Designing a minibinder against translationally-controlled tumor protein

Target sequence: MIIYRDLISHDEMFSDIYKIREIADGLCLGVEGKMVSRTEGNIDDSLIGGNASAEGPEGEGTESIVVTGVDIVMNHHLQETSFTKEAYKKYIKDYMKSIKGKLEEQRPERVKPFMTGAAEQIKHILANFKNHQFFIGENMNPDGMVALLDYREDGVTPYVIFFKDGLEMEKC

Starting binder: QSLEEQLAKTEAQFPEFMRAYERRRRARAAAGEADEEEDEEFLRKIQRFFGPILEDLRDLIAQQ

Co-folded model of the target and the binder:
């Protein structure tokens, strides 16, 4: 099993249990997920807003709650965040500098392909900005990768887009 | 999704980031790795992440 971690935060982002394909000429990985509904006895505190399900038995809140979402997001505890177009531009500029610095040290031959490809991908993201949802790793490190959730033409098949050069692989 | 809804969503995320920050700080202190300068840097990173988003949304709402 291979775990893909954020190169900056080291948060687990996804694993090799999904269909993974290279997109944007190998700049990105598109990770296909599926919509799932799960019965959760103990979901994260942000989803329990003090309703009757939060008042279950002592300590653990064992009343069943059905949570629907993208399996990748749920399995790896990815956290949704919001962006305006201008805020995303500021974020991604700093992120690109951070990855460039890592590549200069570790894989200098990747610097030019990454910077060129990322600029092109960012233009595409900005042109379709309203169509994406944005996710960060479980520990909410602000310097980390922001992954993008999009849907196939069928409107129901989710996929999550990650910068390949911003990932490190861990064999388990 | 209106600008006001986006602002409200962003404002609701900030306490979650602050809780993550406090968990990280406490875990590091418990491990004997407490570092006030590093903790302050992490807090500044959270502010840099949210500041532009909040500023943009508030400016856009004011322009309506």
């Amino acid at each position: 099993m291979i775990i893909y971690r954020d190169l900056i935060s080291h948060d687990e982002m996804f694993s090799d249990i999904y269909k993974i394909r290279e997109i944007a000429d190998g700049l990105c990985l598109g990770v296909e997920g599926k919509m799932v509904s799960r019965t959760e006895g103990n979901i994260d505190d942000s989803l329990i807003g003090g309703n009757a399900s939060a008042e279950g038995p002592e300590g653990e809140g064992t009343e069943s709650i059905v949570v629907t979402g993208v399996d990748i997001v749920m399995n790896h505890h990815l956290q949704e965040t919001s962006f305006t177009k201008e805020a995303y531009k500021k974020y991604i500029k700093d992120y690109m500098k951070s990855i460039k610095g890592k590549l200069e040290e570790q894989r200098p031959e990747r610097v030019k392909p990454f910077m060129t490809g990322a600029a092109e991908q960012i233009k595409h993201i900005l042109a379709n900005f309203k169509n994406h949802q944005f996710f960060i790793g479980e520990n909410m490190n602000p310097d980390g990768m922001v992954a993008l959730l999009d849907y196939r033409e069928d409107g129901v098949t989710p996929y999550v887009i990650f910068f390949k050069d911003g990932l490190e692989m861990e064999k388990c | 999704q209106s600008l006001e809804e986006q602002l409200a969503k962003t404002e609701a995320q900030f306490p979650e980031f602050m809780r993550a920050y406090e968990r990280r700080r406490r875990a590091r202190a418990a491990a004997g790795e407490a570092d006030e300068e590093e903790d302050e840097e992490f807090l500044r990173k959270i502010q840099r992440f949210f500041g532009p988003i909040l500023e943009d949304l508030r400016d856009l709402i004011a322009q309506q």

All structures and binding effects described here come from computed models of the complex, not from measurements.

Q: What does S2T, in the loop at the start of the binder, do to predicted binding?

A: It leaves it about the same. Threonine keeps serine's hydroxyl and adds a methyl group. Neither the starting binder nor this design settles into a reliable position on the target, so there are no contacts to compare. The starting binder remains the current lead.

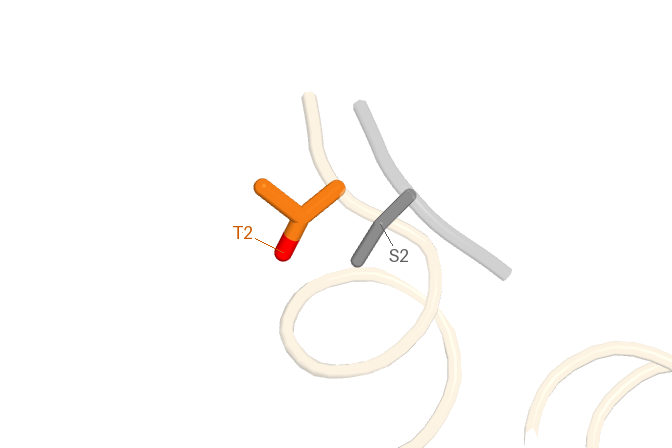
S2T, with no target residue near enough to draw; close-ups show the old side chain in gray, the new one in orange and target residues in blue. Throughout, dashed lines are the polar contacts of just the one model drawn; the text goes by what most predictions agree on, which may be fewer bonds.

Q: How does F17K, in the binder's first helix, fare?

A: Predicted binding is weaker. An aromatic ring gives way to a flexible, positively charged chain, but with the binder's placement uncertain before and after, no particular contact can be blamed. F17 stays.

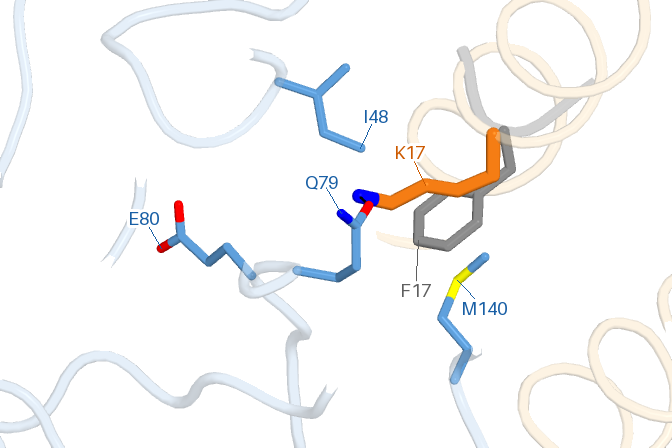
F17K with target I48, Q79, E80 and M140, the old binder overlaid on the new pose.

Q: What happens with D56Q, in the second helix?

A: The calculation disfavors it. Glutamine removes a negative charge and lengthens the side chain. The models give no dependable interface that would show which change matters, and the edit is dropped.

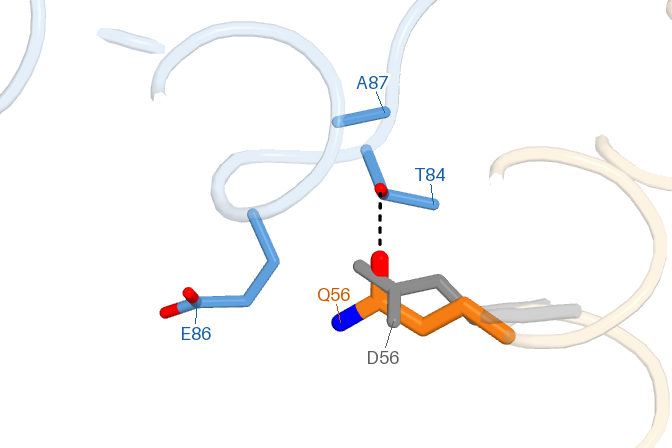
D56Q with target T84, E86 and A87.

Q: And L57R, at the next position?

A: Computed binding goes down. Arginine puts a charge where leucine offers a greasy surface, which could affect either the binder's own packing or its approach to the target. The docking is too uncertain to say, and L57 is retained.

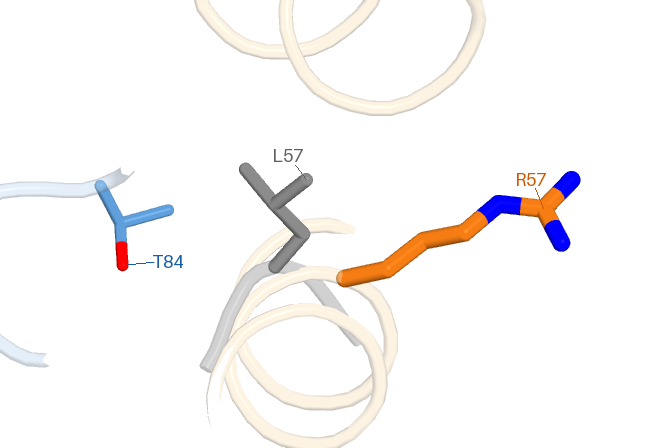
L57R with target T84.

Q: What is the effect of P52F, also in the second helix?

A: The calculation is roughly indifferent. Trading a rigid proline for a large aromatic residue is a substantial chemical change, yet the binder still finds no well-defined site. The current lead is unchanged.

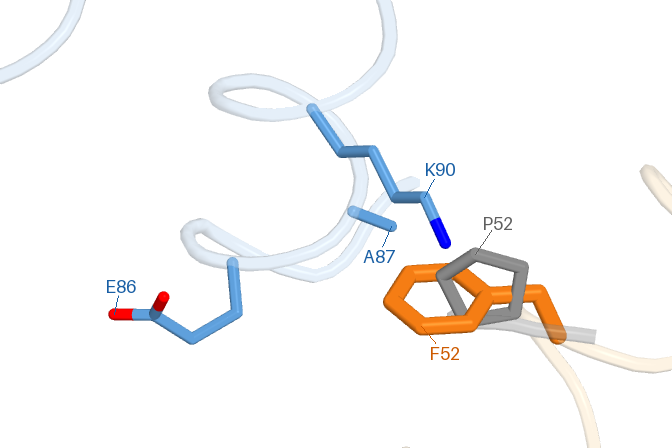
P52F with target E86, A87 and K90.

Q: How does the design with Q6W, early in the first helix, compare?

A: It is expected to have reduced affinity. Tryptophan offers a broad hydrophobic face, but adding it produces no trustworthy binding arrangement, so contacts cannot explain the decline. Q6 stays.

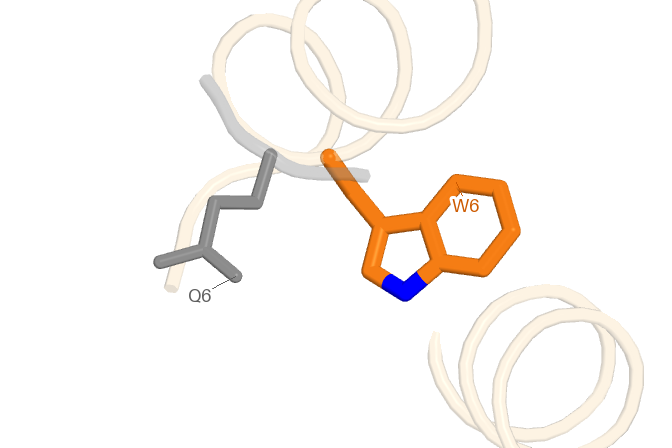
Q6W, with the old binder overlaid on the new pose and no target residue near enough to draw.

Q: What does T10V do in the first helix?

A: It is predicted to diminish binding. Valine has nearly the shape of threonine, with a methyl in place of the hydroxyl. Both designs lack a credible placement, which leaves the cause open. The starting binder is still the current lead.

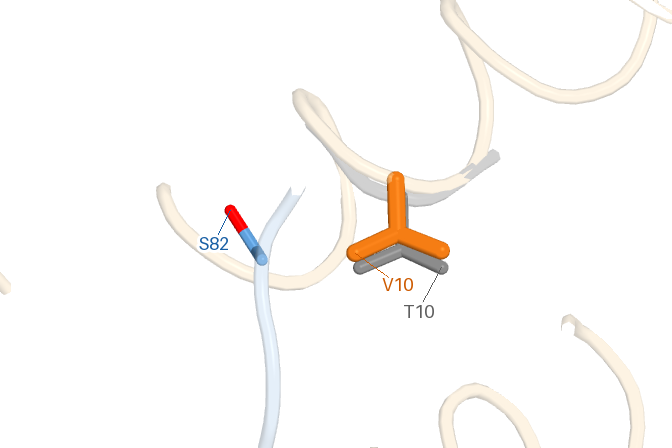
T10V with target S82.

Q: What follows from I53T, in the second helix?

A: Predicted binding is much stronger, and the binder now takes up a well-defined position. Where I53 had no contacts that could be trusted, T53 hydrogen-bonds to the backbone of target S82 and packs against target F83. Threonine probably suits this loop because it combines a hydroxyl for the exposed backbone with a small nonpolar surface for the ring, whereas isoleucine is bulkier and has no polar group in its side chain. This design becomes the current lead.

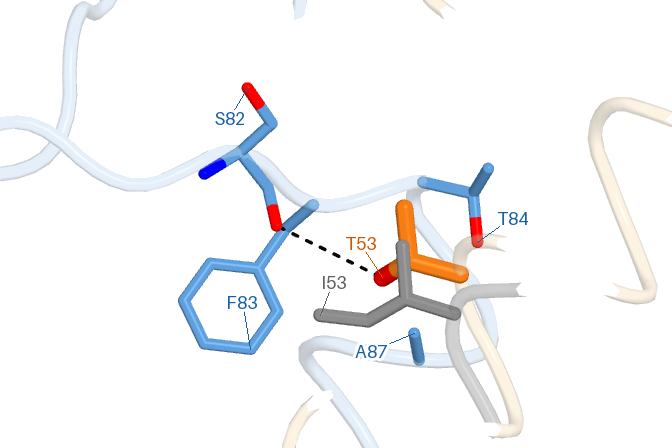
I53T with target S82, F83, T84 and A87.

Q: With T53 in place, how does F42R in the second helix fare?

A: Computed binding goes down. The binder's F42 rests against target N141 and P142, while arginine only grazes them. A flat aromatic ring is a good partner for a proline ring, and a mobile charged chain seems to cover this loop less well. F42 is kept.

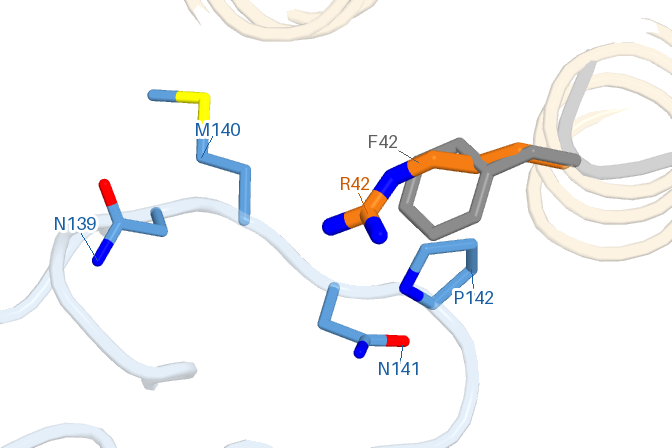
F42R with target N139, M140, N141 and P142.

Q: What does D56E do to the current lead?

A: It is expected to reduce affinity sharply. Both aspartate and glutamate hydrogen-bond to target T84 and pack against it, so the contacts do not account for the drop. Glutamine, which is similarly long, was also disfavored here in the starting binder, hinting that side-chain length matters even when the charge is preserved. D56 stays.

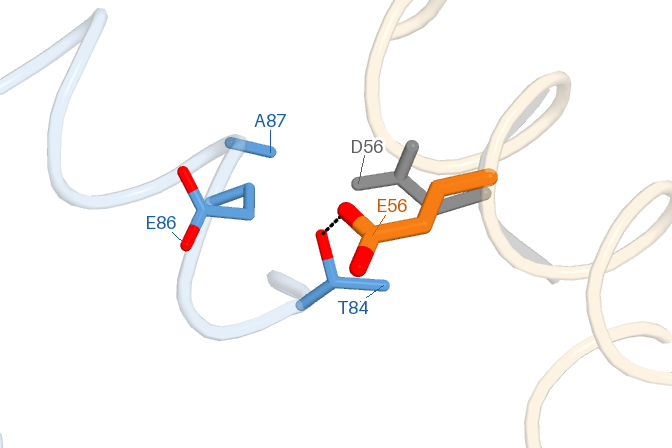
D56E with target T84, E86 and A87.

Q: What does T10V do now that the binder carries T53?

A: Predicted binding is essentially unchanged. Threonine and valine each just brush target S82, so the hydroxyl appears to add little at this interface. The same edit was disfavored in the starting binder, which shows that an outcome can depend on the rest of the design. The current lead keeps T10.

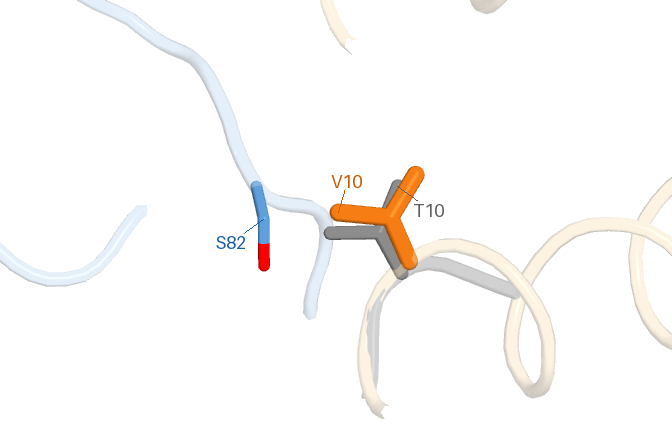
T10V in the binder carrying T53, with target S82.

Q: How does K45L, in the second helix, turn out?

A: The calculation strongly disfavors it. The binder's K45 lies against target P142 and D143 and forms a salt bridge with D143. With leucine, the binder as a whole no longer docks reliably. Leucine can pack but cannot pair with an acid, so the missing charge is a likely cause. The edit is discarded.

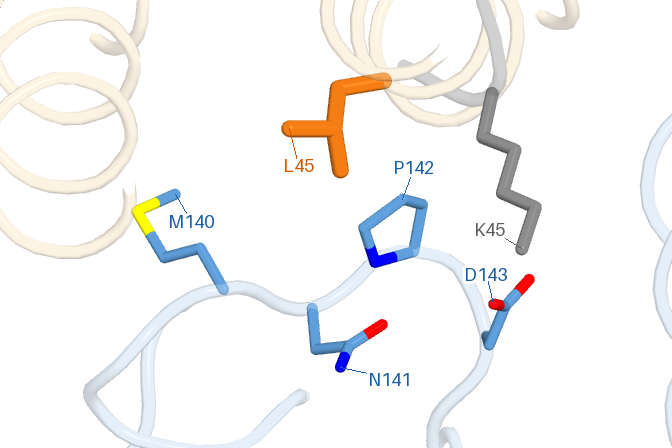
K45L with target M140, N141, P142 and D143, the variant overlaid on the earlier design's pose.

Q: What about T10Q?

A: Computed binding falls steeply. Q10 makes a hydrogen bond to target S82, which T10 hardly reaches. Elsewhere, the binder's Q13 gains a hydrogen bond to target T81 and packing against target M140, but the binder's F49 loses its packing on T81. The longer side chain may shift the binder at a cost that the new contacts do not repay, which would fit the tolerance of compact valine in the same background. T10 stays.

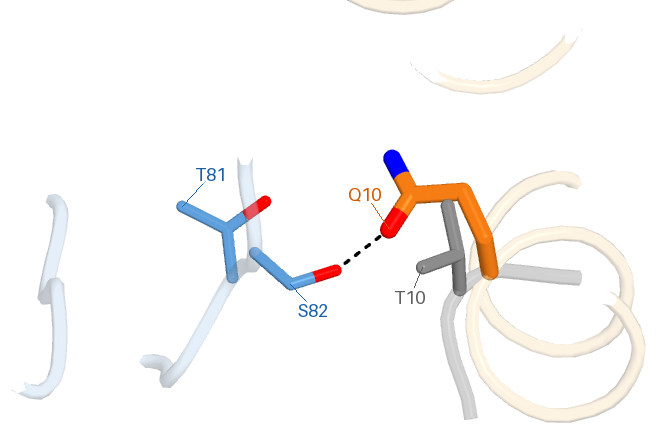
T10Q with target T81 and S82.

Q: What is the result of F17E, in the first helix?

A: Predicted binding is far weaker. In the current lead, F17 packs against target I136 and M140, and with glutamate there the binder's placement becomes uncertain. A carboxylate is a poor match for those nonpolar side chains. Lysine was also disfavored in the starting binder, suggesting that this position prefers a hydrophobic residue to either charge. F17 is retained.

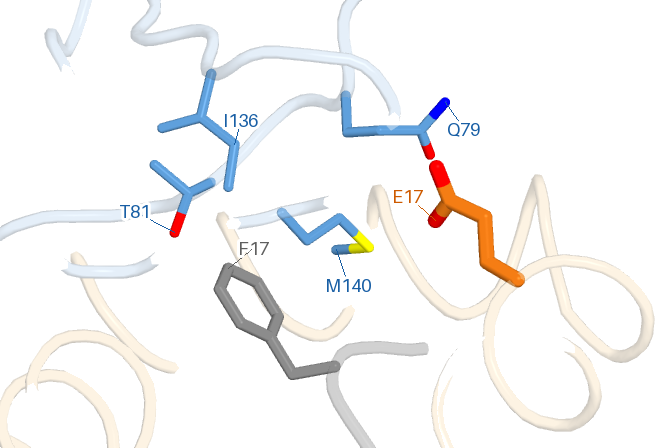
F17E with target Q79, T81, I136 and M140, the variant overlaid on the earlier design's pose.

Q: How does Q13T, one helical turn earlier, compare?

A: It is predicted to diminish binding. The binder's Q13 hydrogen-bonds to the backbone of target E80 and S82 and to the S82 side chain, and it packs against target T81. Threonine makes only glancing contact with target E80, T81 and M140. It is polar too, but apparently too short to reach into the loop as glutamine's amide does. Q13 stays.

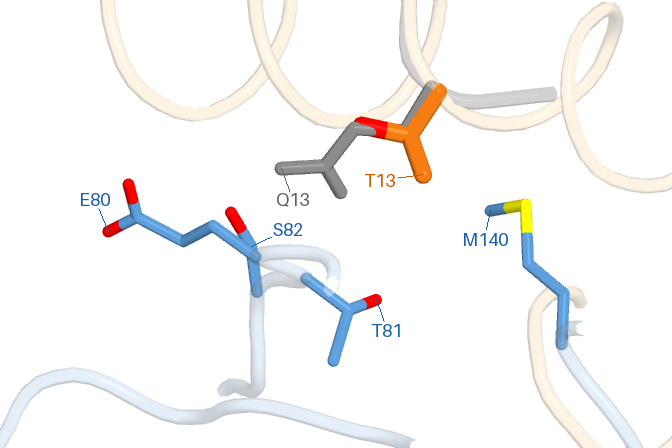
Q13T with target E80, T81, S82 and M140.

Q: What does P52R do in the second helix?

A: It is expected to reduce affinity greatly. The binder's P52 fits against A87 and K90 on a target helix. Arginine keeps the A87 contact but loses the packing on K90 and brings its own positive charge close to that lysine. Repulsion is a plausible explanation, and uncharged phenylalanine had little effect here, although that was in the poorly docked starting binder. P52 is kept.

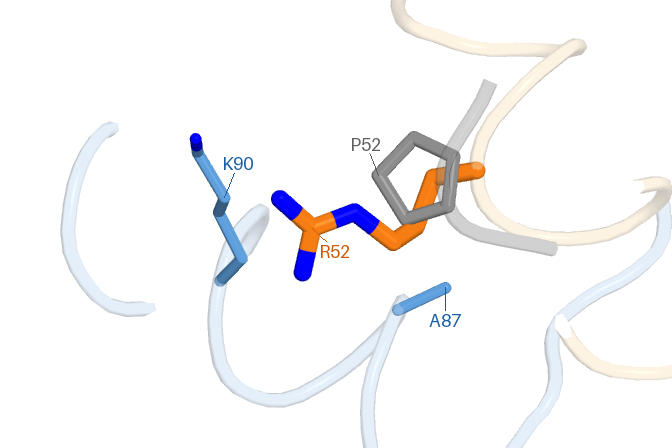
P52R with target A87 and K90.

Q: What happens with F50L, also in the second helix?

A: Predicted binding is stronger. The binder's F50 only skims target T81, and L50 has no consistent contact with the target, while the binder's Q13 gains a hydrogen bond to T81. The benefit therefore looks indirect: a smaller hydrophobic residue may let the first helix settle differently against the target loop. This design becomes the current lead.

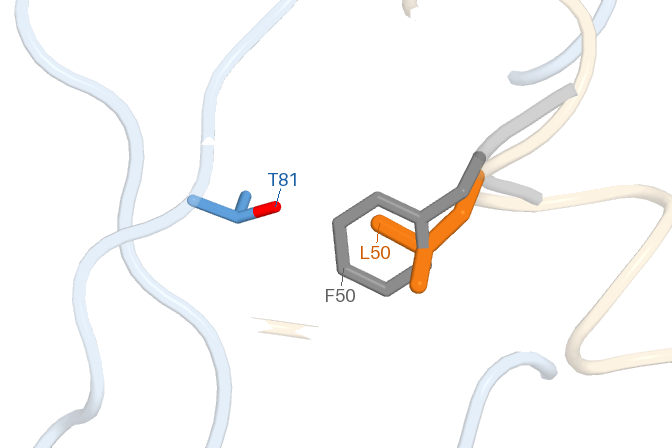
F50L with target T81.

The best design overall carries I53T and F50L. Its predicted binding is far stronger than that of the starting binder, and its interface is modelled with confidence.

Final binder: QSLEEQLAKTEAQFPEFMRAYERRRRARAAAGEADEEEDEEFLRKIQRFLGPTLEDLRDLIAQQ

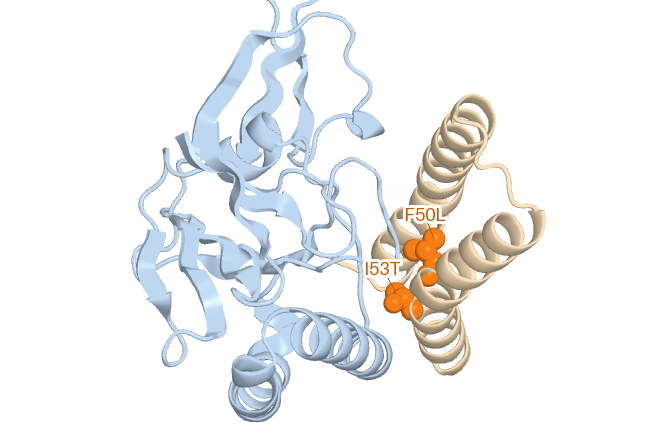
The final complex, with the target in pale blue, the binder in pale orange and the side chains that differ from the start as orange spheres.

The predictions favor a binder that covers two of the target's loop regions and a neighboring helix. Along the target stretch from E80 to T84, they favor polar side chains of the right length: the binder's Q13 hydrogen-bonds to T81, D56 hydrogen-bonds to T84, and K9 forms a salt bridge with E80. The binder's L57 also packs against T84. Small threonine is favored over isoleucine at binder position 53, where it packs on target F83, although its hydrogen bond to S82 is not seen in the final model.

The target surface from I136 to V146 mainly calls for hydrophobic cover. The binder's F17 meets I136 and M140, with E16 and A20 also against M140, while F42 and I46 rest on P142. The binder's F49 spans the site, touching target T81, F83, Y91, P142 and V146. Positive side chains suit the target's acids, with binder K45 pairing with D143 and R48 with D94, and compact, uncharged P52 fits against target A87 and K90. Of these positions, 9, 16, 20, 46, 48 and 49 were never edited, so their roles rest on the modelled contacts alone.

On the binder, the predictions favor leucine over phenylalanine at position 50. They argue against charged residues at 17, arginine at 42 or 57, replacing the lysine at 45 with leucine, and a positive charge at 52 beside target K90. They also disfavor shortening Q13 or lengthening T10 or D56, even when the longer side chain keeps or gains a hydrogen bond.